Nanobody design against a putative Se/S carrier protein-like domain

The target was a putative Se/S carrier protein-like domain-containing protein from Bacillota.

Target sequence: MKDLKHYVLMPNSAEAMKLYQKMQERGIQSTLAPTPREADHCCGVCILYEDADRKEDIRKIAELNGFKIDCLWDMENKDNPNRNKFC

Starting nanobody, numbered sequentially along the chain: QVQLVESGGGLVQAGGSLRLSCAASGFTFPVWRMEWYRQAPGKEREGVAAIDTSGHGTRYADSVKGRFTISRDNAKNTVYLQMNSLKPEDTAVYYCNVIEKLGDYELKLYWGQGTQVTVSA

Computed backbone of the complex, before any changes:
């Protein structure tokens, strides 16, 4: 199950930036990323994080800082060489 | 270097209009997404409007829908917010947010310093 991408879907870009910065402070490998179309989510900016084991840490960071997470959302990694449509 | 220059704020009476501008320089190509936010005293910063690279994918907060119009001029890398039928509730510092796409899975956000809009009764 290591071929998944892990996303944090946020209400807007400002909230995504705030949570992302706190995650960086705690050493959680992540980027601000375009929200995948498959997520069917209104905010175009989300957080892509690398380590699935950090999911509960992300929830705790958001709770401690009062940031609302819309959804912690996983999807199949489309960059897999056998299925890559994007270069 | 990247610079954001916001302009067009000021004092206006209720029912009036203002046009905010945010010029983004230091980018090689049209920026991926541009947004307007606002923050009233004692409140959290909130999204107002957003526009994609094409200029056709627009979004508005419910509170401004029908009154505010976001647009962009990709040749000038500038985003505009036309604010009509202004209300005292629209009083806030308005912030430009520019989003650069660095890769398929990496964005970088840039924020302006803000421009004050004050709507008197």
């Amino acid at each position: 199950m290591k071929d998944l991408k892990h996303y944090v879907l946020m209400p807007n870009s400002a909230e995504a930036m705030k949570l992302y910065q706190k995650m960086q402070e705690r050493g959680i490998q992540s980027t601000l990323a375009p929200t995948p179309r498959e997520a069917d989510h209104c905010c175009g900016v989300c957080i892509l994080y690398e380590d699935a084991d950090r999911k509960e840490d992300i929830r705790k960071i958001a709770e401690l800082n009062g940031f609302k997470i819309d959804c912690l959302w996983d999807m199949e990694n489309k960059d897999n060489p056998n299925r890559n449509k994007f270069c | 270097q990247v610079q954001l220059v916001e302009s067009g704020g000021g004092l206006v009476q209720a029912g009036g209009s203002l046009r905010l501008s945010c010029a983004a320089s230091g980018f090689t190509f049209p920026v991926w997404r541009m947004e307007w936010y606002r923050q009233a005293p004692g409140k959290e910063r909130e999204g107002v409007a957003a526009i994609d690279t094409s200029g056709h994918g627009t979004r508005y907060a419910d509170s401004v829908k029908g009154r505010f119009t976001i647009s962009r001029d990709n040749a000038k890398n500038t985003v505009y917010l036309q604010m009509n039928s202004l209300k005292p509730e629209d009083t806030a510092v308005y912030y430009c947010n520019v989003i650069e796409k660095l890769g398929d899975y990496e964005l970088k956000l840039y924020w302006g310093q803000g421009t004050q809009v004050t709507v008197s009764a």

All structures and binding outcomes described here were predicted computationally, and none was measured.

Trial 1. Judged against the starting design, which was the first template, N97H, D104T, Y105T and L107I conferred greatly diminished predicted binding. In the binder's CDR3, Y105 had rested against target K5 and L48 and made a backbone hydrogen bond to T31. Binder L107 had paired its backbone with target L32 and nestled among L32, A33, P34 and V45. The variant had no reliable pose, perhaps because threonine could not replace the aromatic ring.

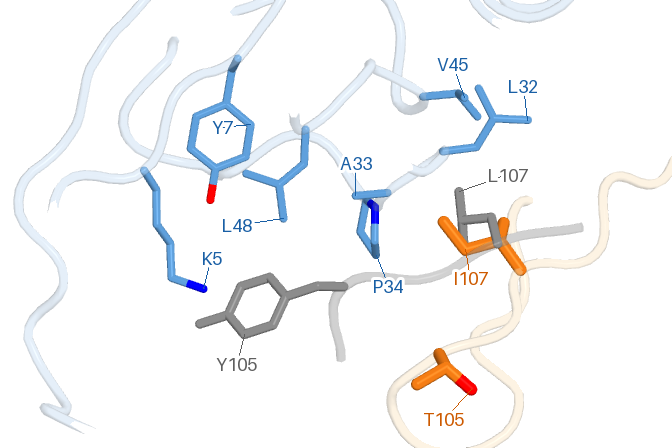
L107I and Y105T near target K5, L32, P34 and L48, with old side chains gray, new ones orange and target residues blue. Throughout, dashed lines are the polar contacts of just the one model drawn; a bond that most other predictions lack is treated as absent in the text.

Trial 2. The nanobody carrying D104W, Y105Q, E106F and L109W was predicted to bind far more loosely than the template, and could not be placed with confidence. Binder L109 had lain against target S13 and M17, where tryptophan may have been too bulky. Aromatics at 104 and 106, positions that had only grazed the target, did not make up for changing Y105 and L109.

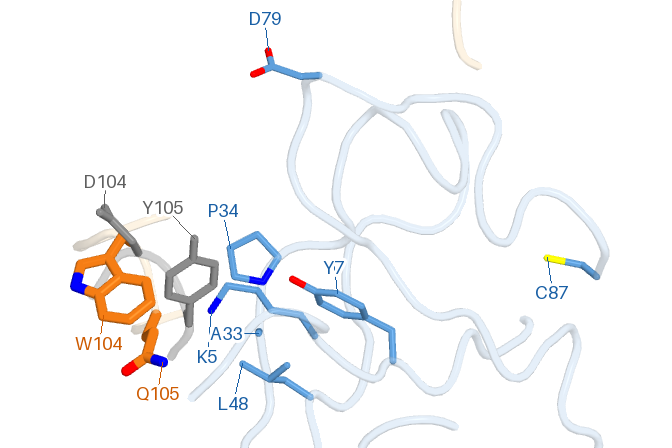
Y105Q and D104W beside target K5, P34, L48 and D79.

Trial 3. With I99V, D104L, Y105K and L109I, modelled binding came out much weaker than for the template. No dependable pose remained. The substitutions at binder positions 99 and 109 were conservative, so Y105K was the likeliest cause: it removed the ring and would have brought a positive charge toward target K5.

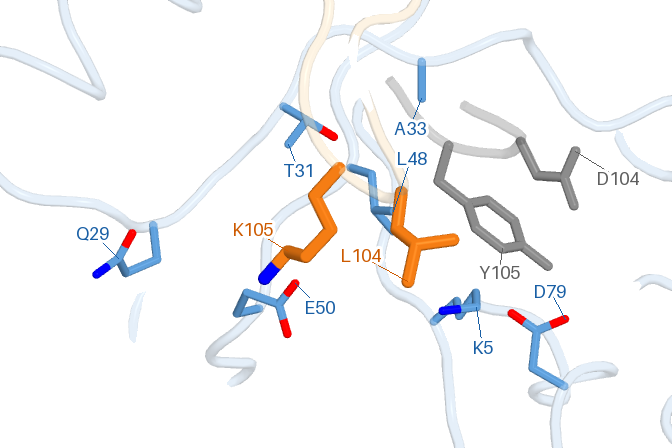
Y105K and D104L laid onto the template's pose, near target K5, T31, L48 and D79.

Trial 4. For the D104E and L107Y variant, the computed strength of binding shrank sharply, and its placement was uncertain even with binder Y105 intact. D104E kept the charge at a position that only brushed target P34. Suspicion therefore fell on tyrosine at 107, probably too large for the hydrophobic patch at target L32, A33, P34 and V45.

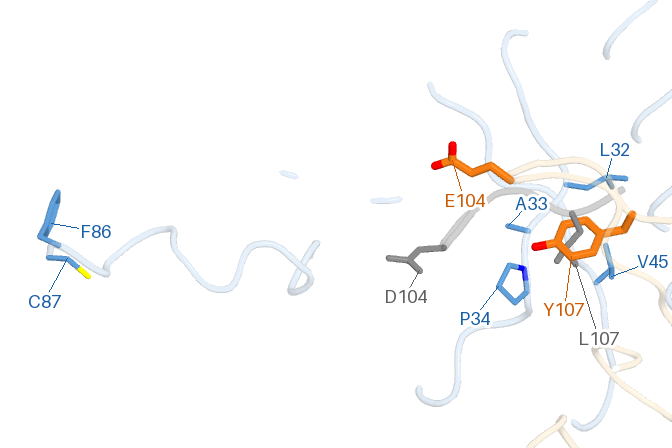
L107Y and D104E with target L32, A33, P34 and V45.

Trial 5. In predicted binding, the D104G and Y105W variant was severely impaired, with no trustworthy pose. Tryptophan kept binder position 105 aromatic but presented a larger, differently shaped ring to target K5 and L48. Glycine next door may also have loosened the loop, and the two effects could not be separated.

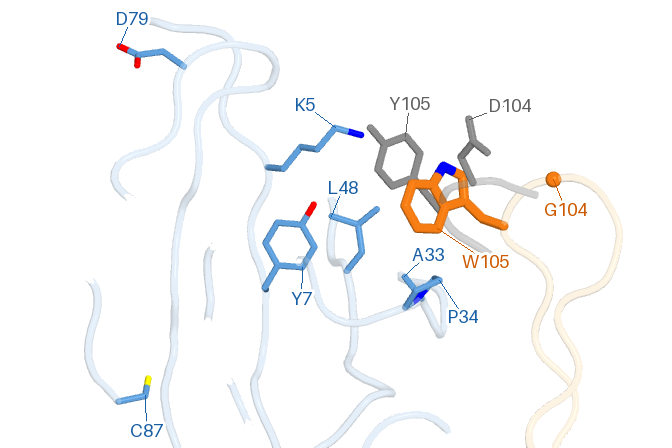
Y105W and D104G near target K5, Y7, P34 and L48.

Trial 6. Relative to the template, D104G, Y105R, L107F and L109F conferred much poorer predicted binding. The binder's main CDR3 contacts all changed together, and no convincing complex emerged. Arginine may have been repelled by target K5, while the phenylalanines may have crowded surfaces that had accommodated leucine.

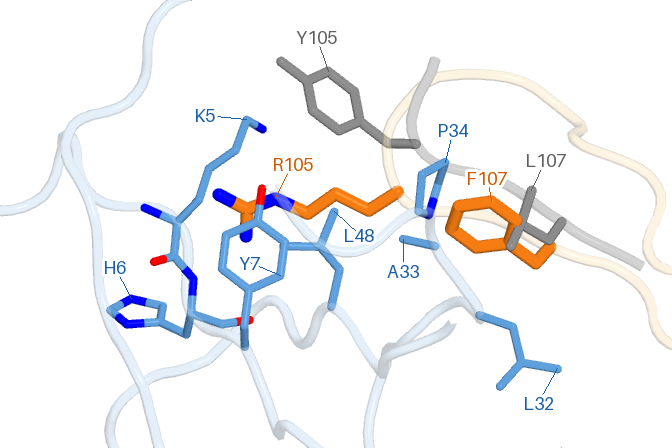
Y105R and L107F laid onto the template's pose, with target K5, L32, P34 and L48.

Trial 7. The nanobody with D104V and L107V was predicted to bind far more tightly, and it became the template. Binder V107 kept leucine's backbone bond and hydrophobic partners, while V104, like the aspartate, only skimmed target P34. Elsewhere, binder W32 and R33 gained contact with target G44, and R33 hydrogen-bonded to the backbone of target C42. Removing a charge near the nonpolar proline may have helped, but neither substitution was tested alone.

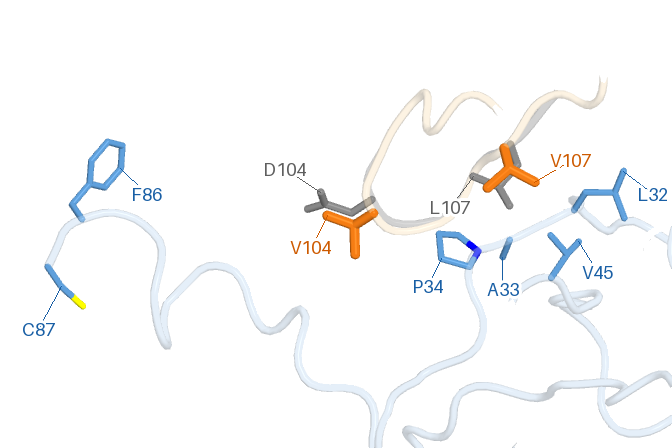
L107V and D104V beside target L32, A33, P34 and V45.

Trial 8. With F29H and V107L, predicted binding came out stronger than for the template, and both were carried forward. Binder position 29, in CDR1, had no lasting target contact before or after, and the restored L107 met the same residues as valine. Binder R59 took over from R33 in bonding to target C42, while R33 lost target G44 and binder I99 lost V45. These shifts did not explain the gain, although leucine's return suggested that D104V had been the useful part of trial 7.

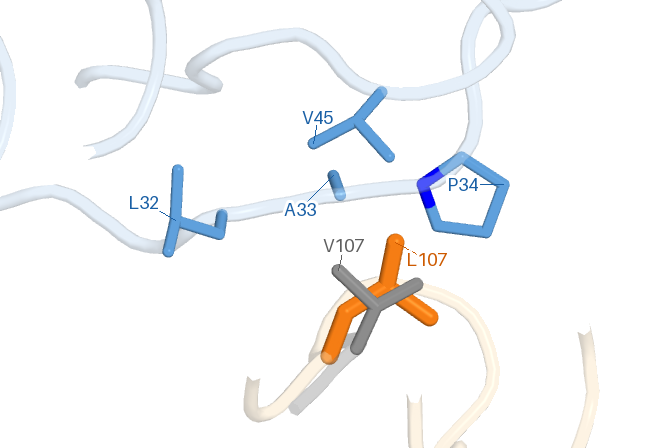
V107L among target L32, A33, P34 and V45.

Trial 9. For the N97S and Y105F variant, expected binding strength fell steeply, leaving no credible pose. In this template, binder Y105 also touched and hydrogen-bonded to target D79. Phenylalanine kept the ring but lacked the hydroxyl, suggesting that this bond mattered. Binder N97 had only grazed target S13, though its replacement could have contributed.

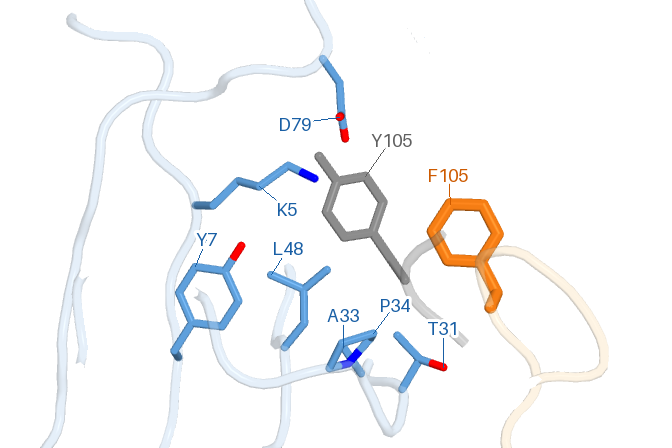
Y105F near target K5, T31, L48 and D79.

Trial 10. In modelled binding, the N97S and Y105R variant was badly impaired, and its position on the target was unresolved. Arginine could in principle have paired with target D79, but it would have lain near K5 and offered no aromatic ring to L48. Because N97S was shared with trial 9, neither trial isolated binder position 105.

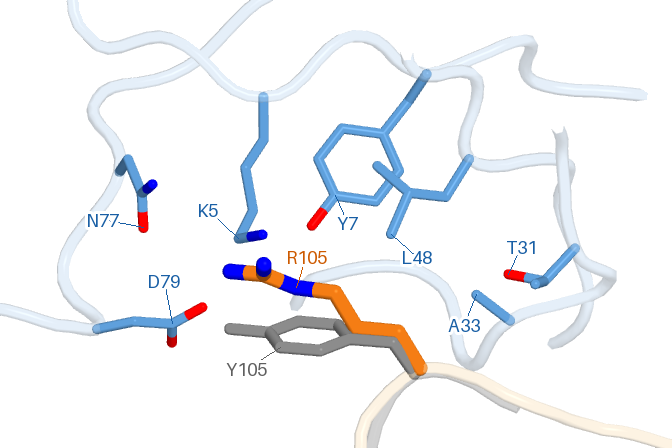
Y105R laid onto the template's pose, with target K5, T31, L48 and D79.

Trial 11. Judged against the template, S54D and G103S conferred essentially no change in predicted binding and were not kept. Neither binder position, in CDR2 and CDR3 respectively, engaged the target consistently before or after, which probably explained the tolerance. Binder E106 gained a contact with target T31 without evident benefit.

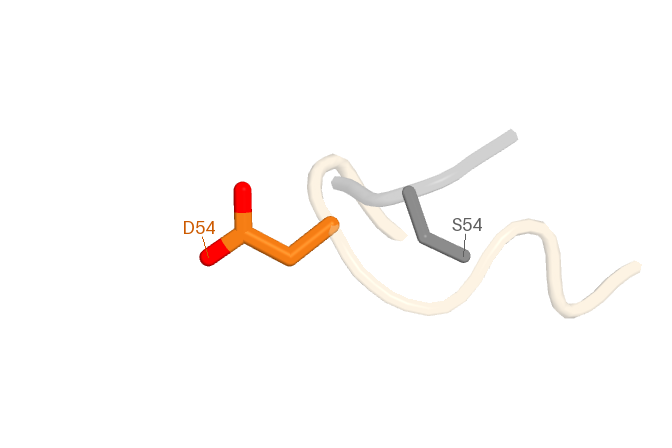
S54D, with no target residue close enough to be drawn.

Trial 12. The nanobody bearing Y105P and L109A was expected to bind much more loosely, and it found no well-defined pose. Proline removed the ring and hydroxyl that had met target K5, L48 and D79, and may have distorted the binder backbone bonded to target T31. Alanine at 109 was probably too short to cover target S13 and M17.

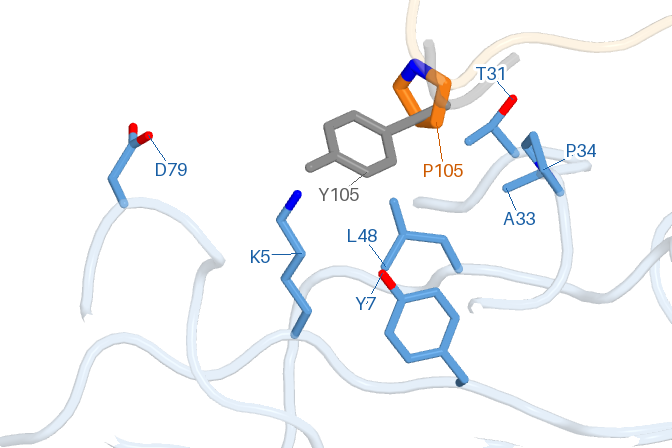
Y105P near target K5, T31, L48 and D79.

Trial 13. With V104Y and L107N, computed binding came out far weaker than for the template. The nanobody moved to a different pose, in which its N107 lay against target C71 and W73 and formed backbone bonds with L72 and D74, while its Y104 found no consistent partner. A polar amide probably suited the original hydrophobic patch poorly.

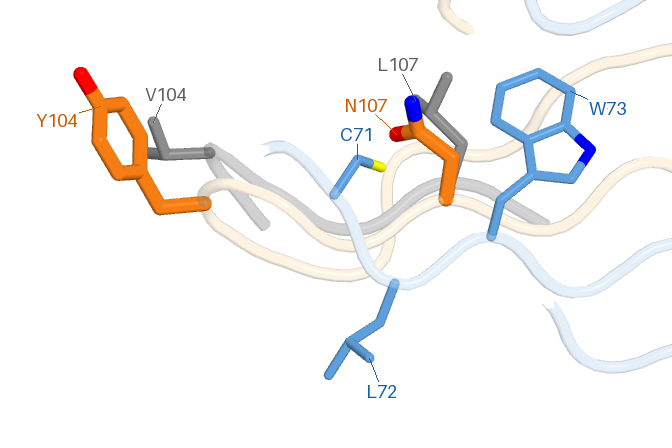
L107N and V104Y near target C71, L72 and W73, with the template superposed on the variant's pose.

Trial 14. For the D52Y, S54D, G103S and E106V variant, the predicted strength of binding grew, and it became the template. Binder V106 sat against target T31, whereas glutamate had only brushed L32 and P34. In CDR2, Y52 came lightly against target G44, and R59 lost its contacts with target C42. Since S54D and G103S had been neutral in trial 11, D52Y and E106V were the likelier contributors, each replacing a carboxylate with a less polar group at the rim.

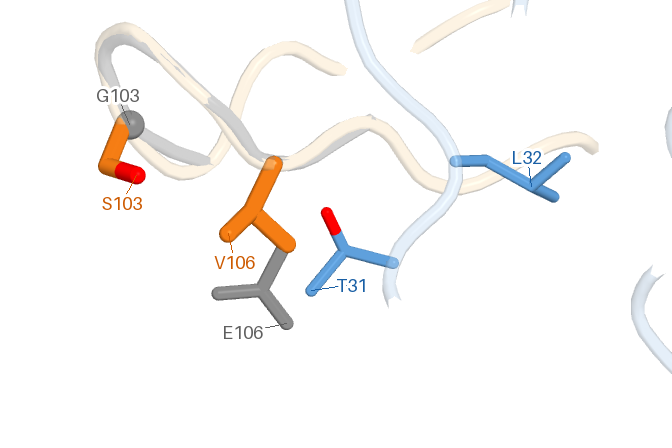
E106V and G103S with target T31 and L32.

Trial 15. In computed binding, the I99H and Y105W variant was heavily impaired, although it still had a defined pose. Binder W105 retained target K5, L48 and the T31 backbone bond, but lost both the contact and the hydrogen bond with D79. Binder H99 pressed against target V45, and L109 reached L32. The missing D79 bond fitted the result with phenylalanine, though histidine beside a hydrophobic residue may also have hurt.

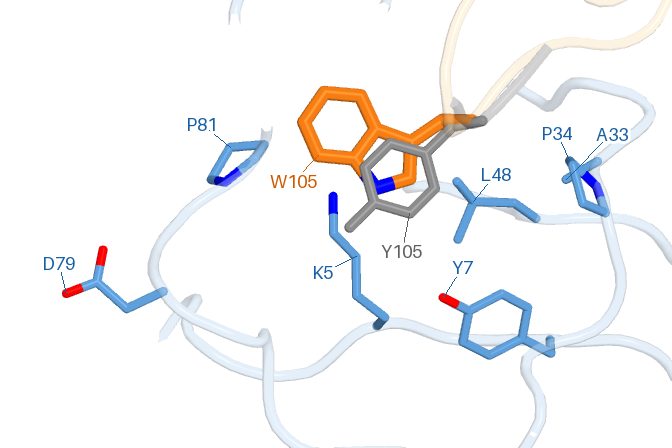
Y105W beside target K5, Y7, L48 and D79.

Trial 16. Compared with the template, N97D, Y105I, V106I and L107I conferred greatly reduced predicted binding, and no pose was reliable. Isoleucine at binder position 105 offered neither a ring for target K5 and L48 nor a hydroxyl for D79. As in trial 1, L107I came with the loss of Y105 and could not be judged separately.

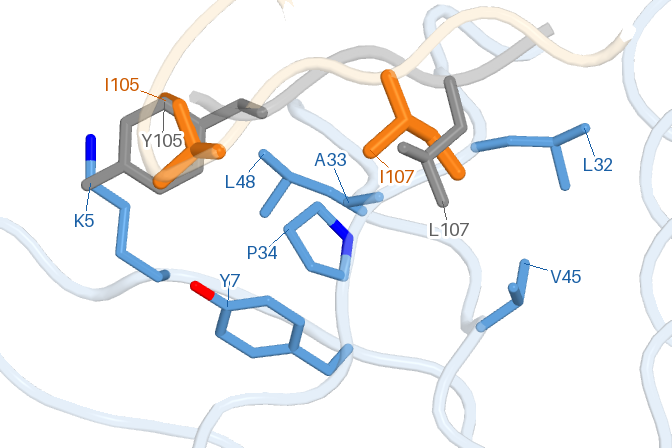
Y105I and L107I near target K5, L32, V45 and L48.

Trial 17. The nanobody with I99V, S103D, V104L and L107V was predicted to bind more loosely than the template. Binder V107 preserved leucine's contacts, L104 still only grazed target P34, and D103 stayed clear of the target. Binder V99 and L109 settled against target V45, K101 against P34, and R33 against G44. The contacts did not account for the decline.

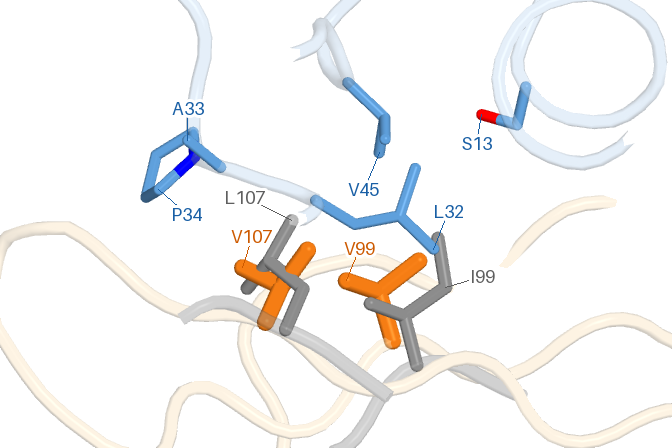
L107V and I99V with target S13, L32, P34 and V45.

Trial 18. With L107A and L109N, modelled binding came out much weaker than for the template, and the nanobody could not be placed reliably despite retaining Y105. Alanine probably left the patch around target P34 and V45 underfilled, while asparagine put a polar group where leucine had covered target M17.

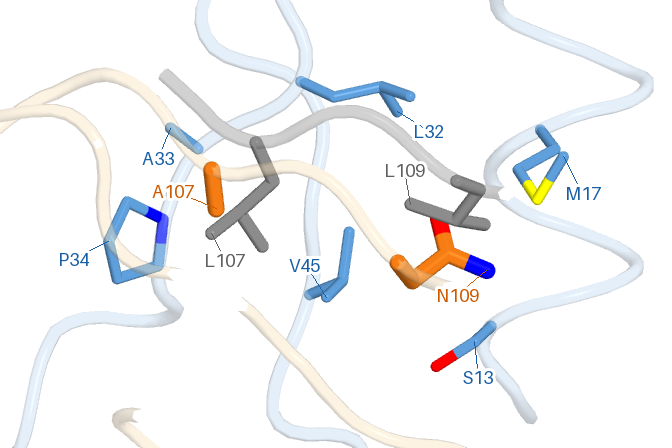
L107A and L109N beside target S13, M17, L32 and V45.

The best design overall came from trial 14. It carried F29H, D52Y, S54D, G103S, D104V and E106V, had a confidently modelled interface, and was predicted to bind far better than the starting nanobody.

Final sequence: QVQLVESGGGLVQAGGSLRLSCAASGFTHPVWRMEWYRQAPGKEREGVAAIYTDGHGTRYADSVKGRFTISRDNAKNTVYLQMNSLKPEDTAVYYCNVIEKLSVYVLKLYWGQGTQVTVSA

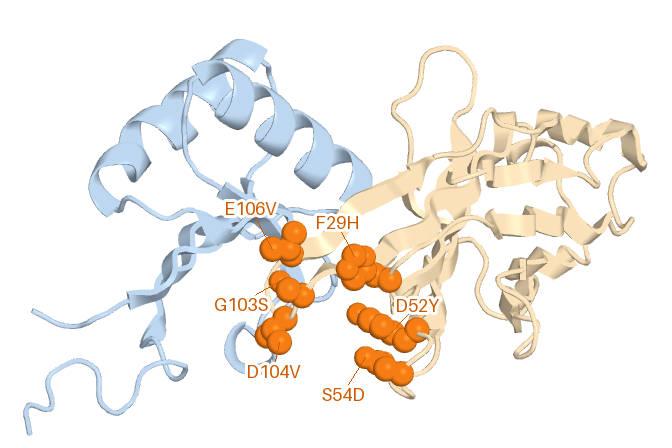
The whole final complex, with the target pale blue, the binder pale orange and side chains that differ from the start as orange spheres.

The predictions favored keeping the binder's CDR3 anchors at 105, 107 and 109. Position 105 appeared to need tyrosine, with its ring against target K5 and L48 and its hydroxyl available to D79. Position 107 suited a medium aliphatic side chain, leucine or valine, covering target L32, A33, P34 and V45 while its backbone paired with L32. Position 109 favored leucine against target S13 and M17. These preferences were inferences, since substitutions always came in groups.

The rest of the interface rested on residues that were never varied. Binder W32 covered target P34 and G44, and H56 hydrogen-bonded to target R37. Binder E35 and Y37 hydrogen-bonded to target S13, while Y37 and W111 lay against N12, A14 and M17. Binder E44 remained near the like-charged target E15, a possible liability left untested.

Predicted gains came with changes around the anchors, notably valine in place of acidic residues at binder positions 104 and 106, and tyrosine at 52. The predictions favored that less charged rim and argued against replacing Y105 or L109, or putting an aromatic, polar or very small side chain at 107.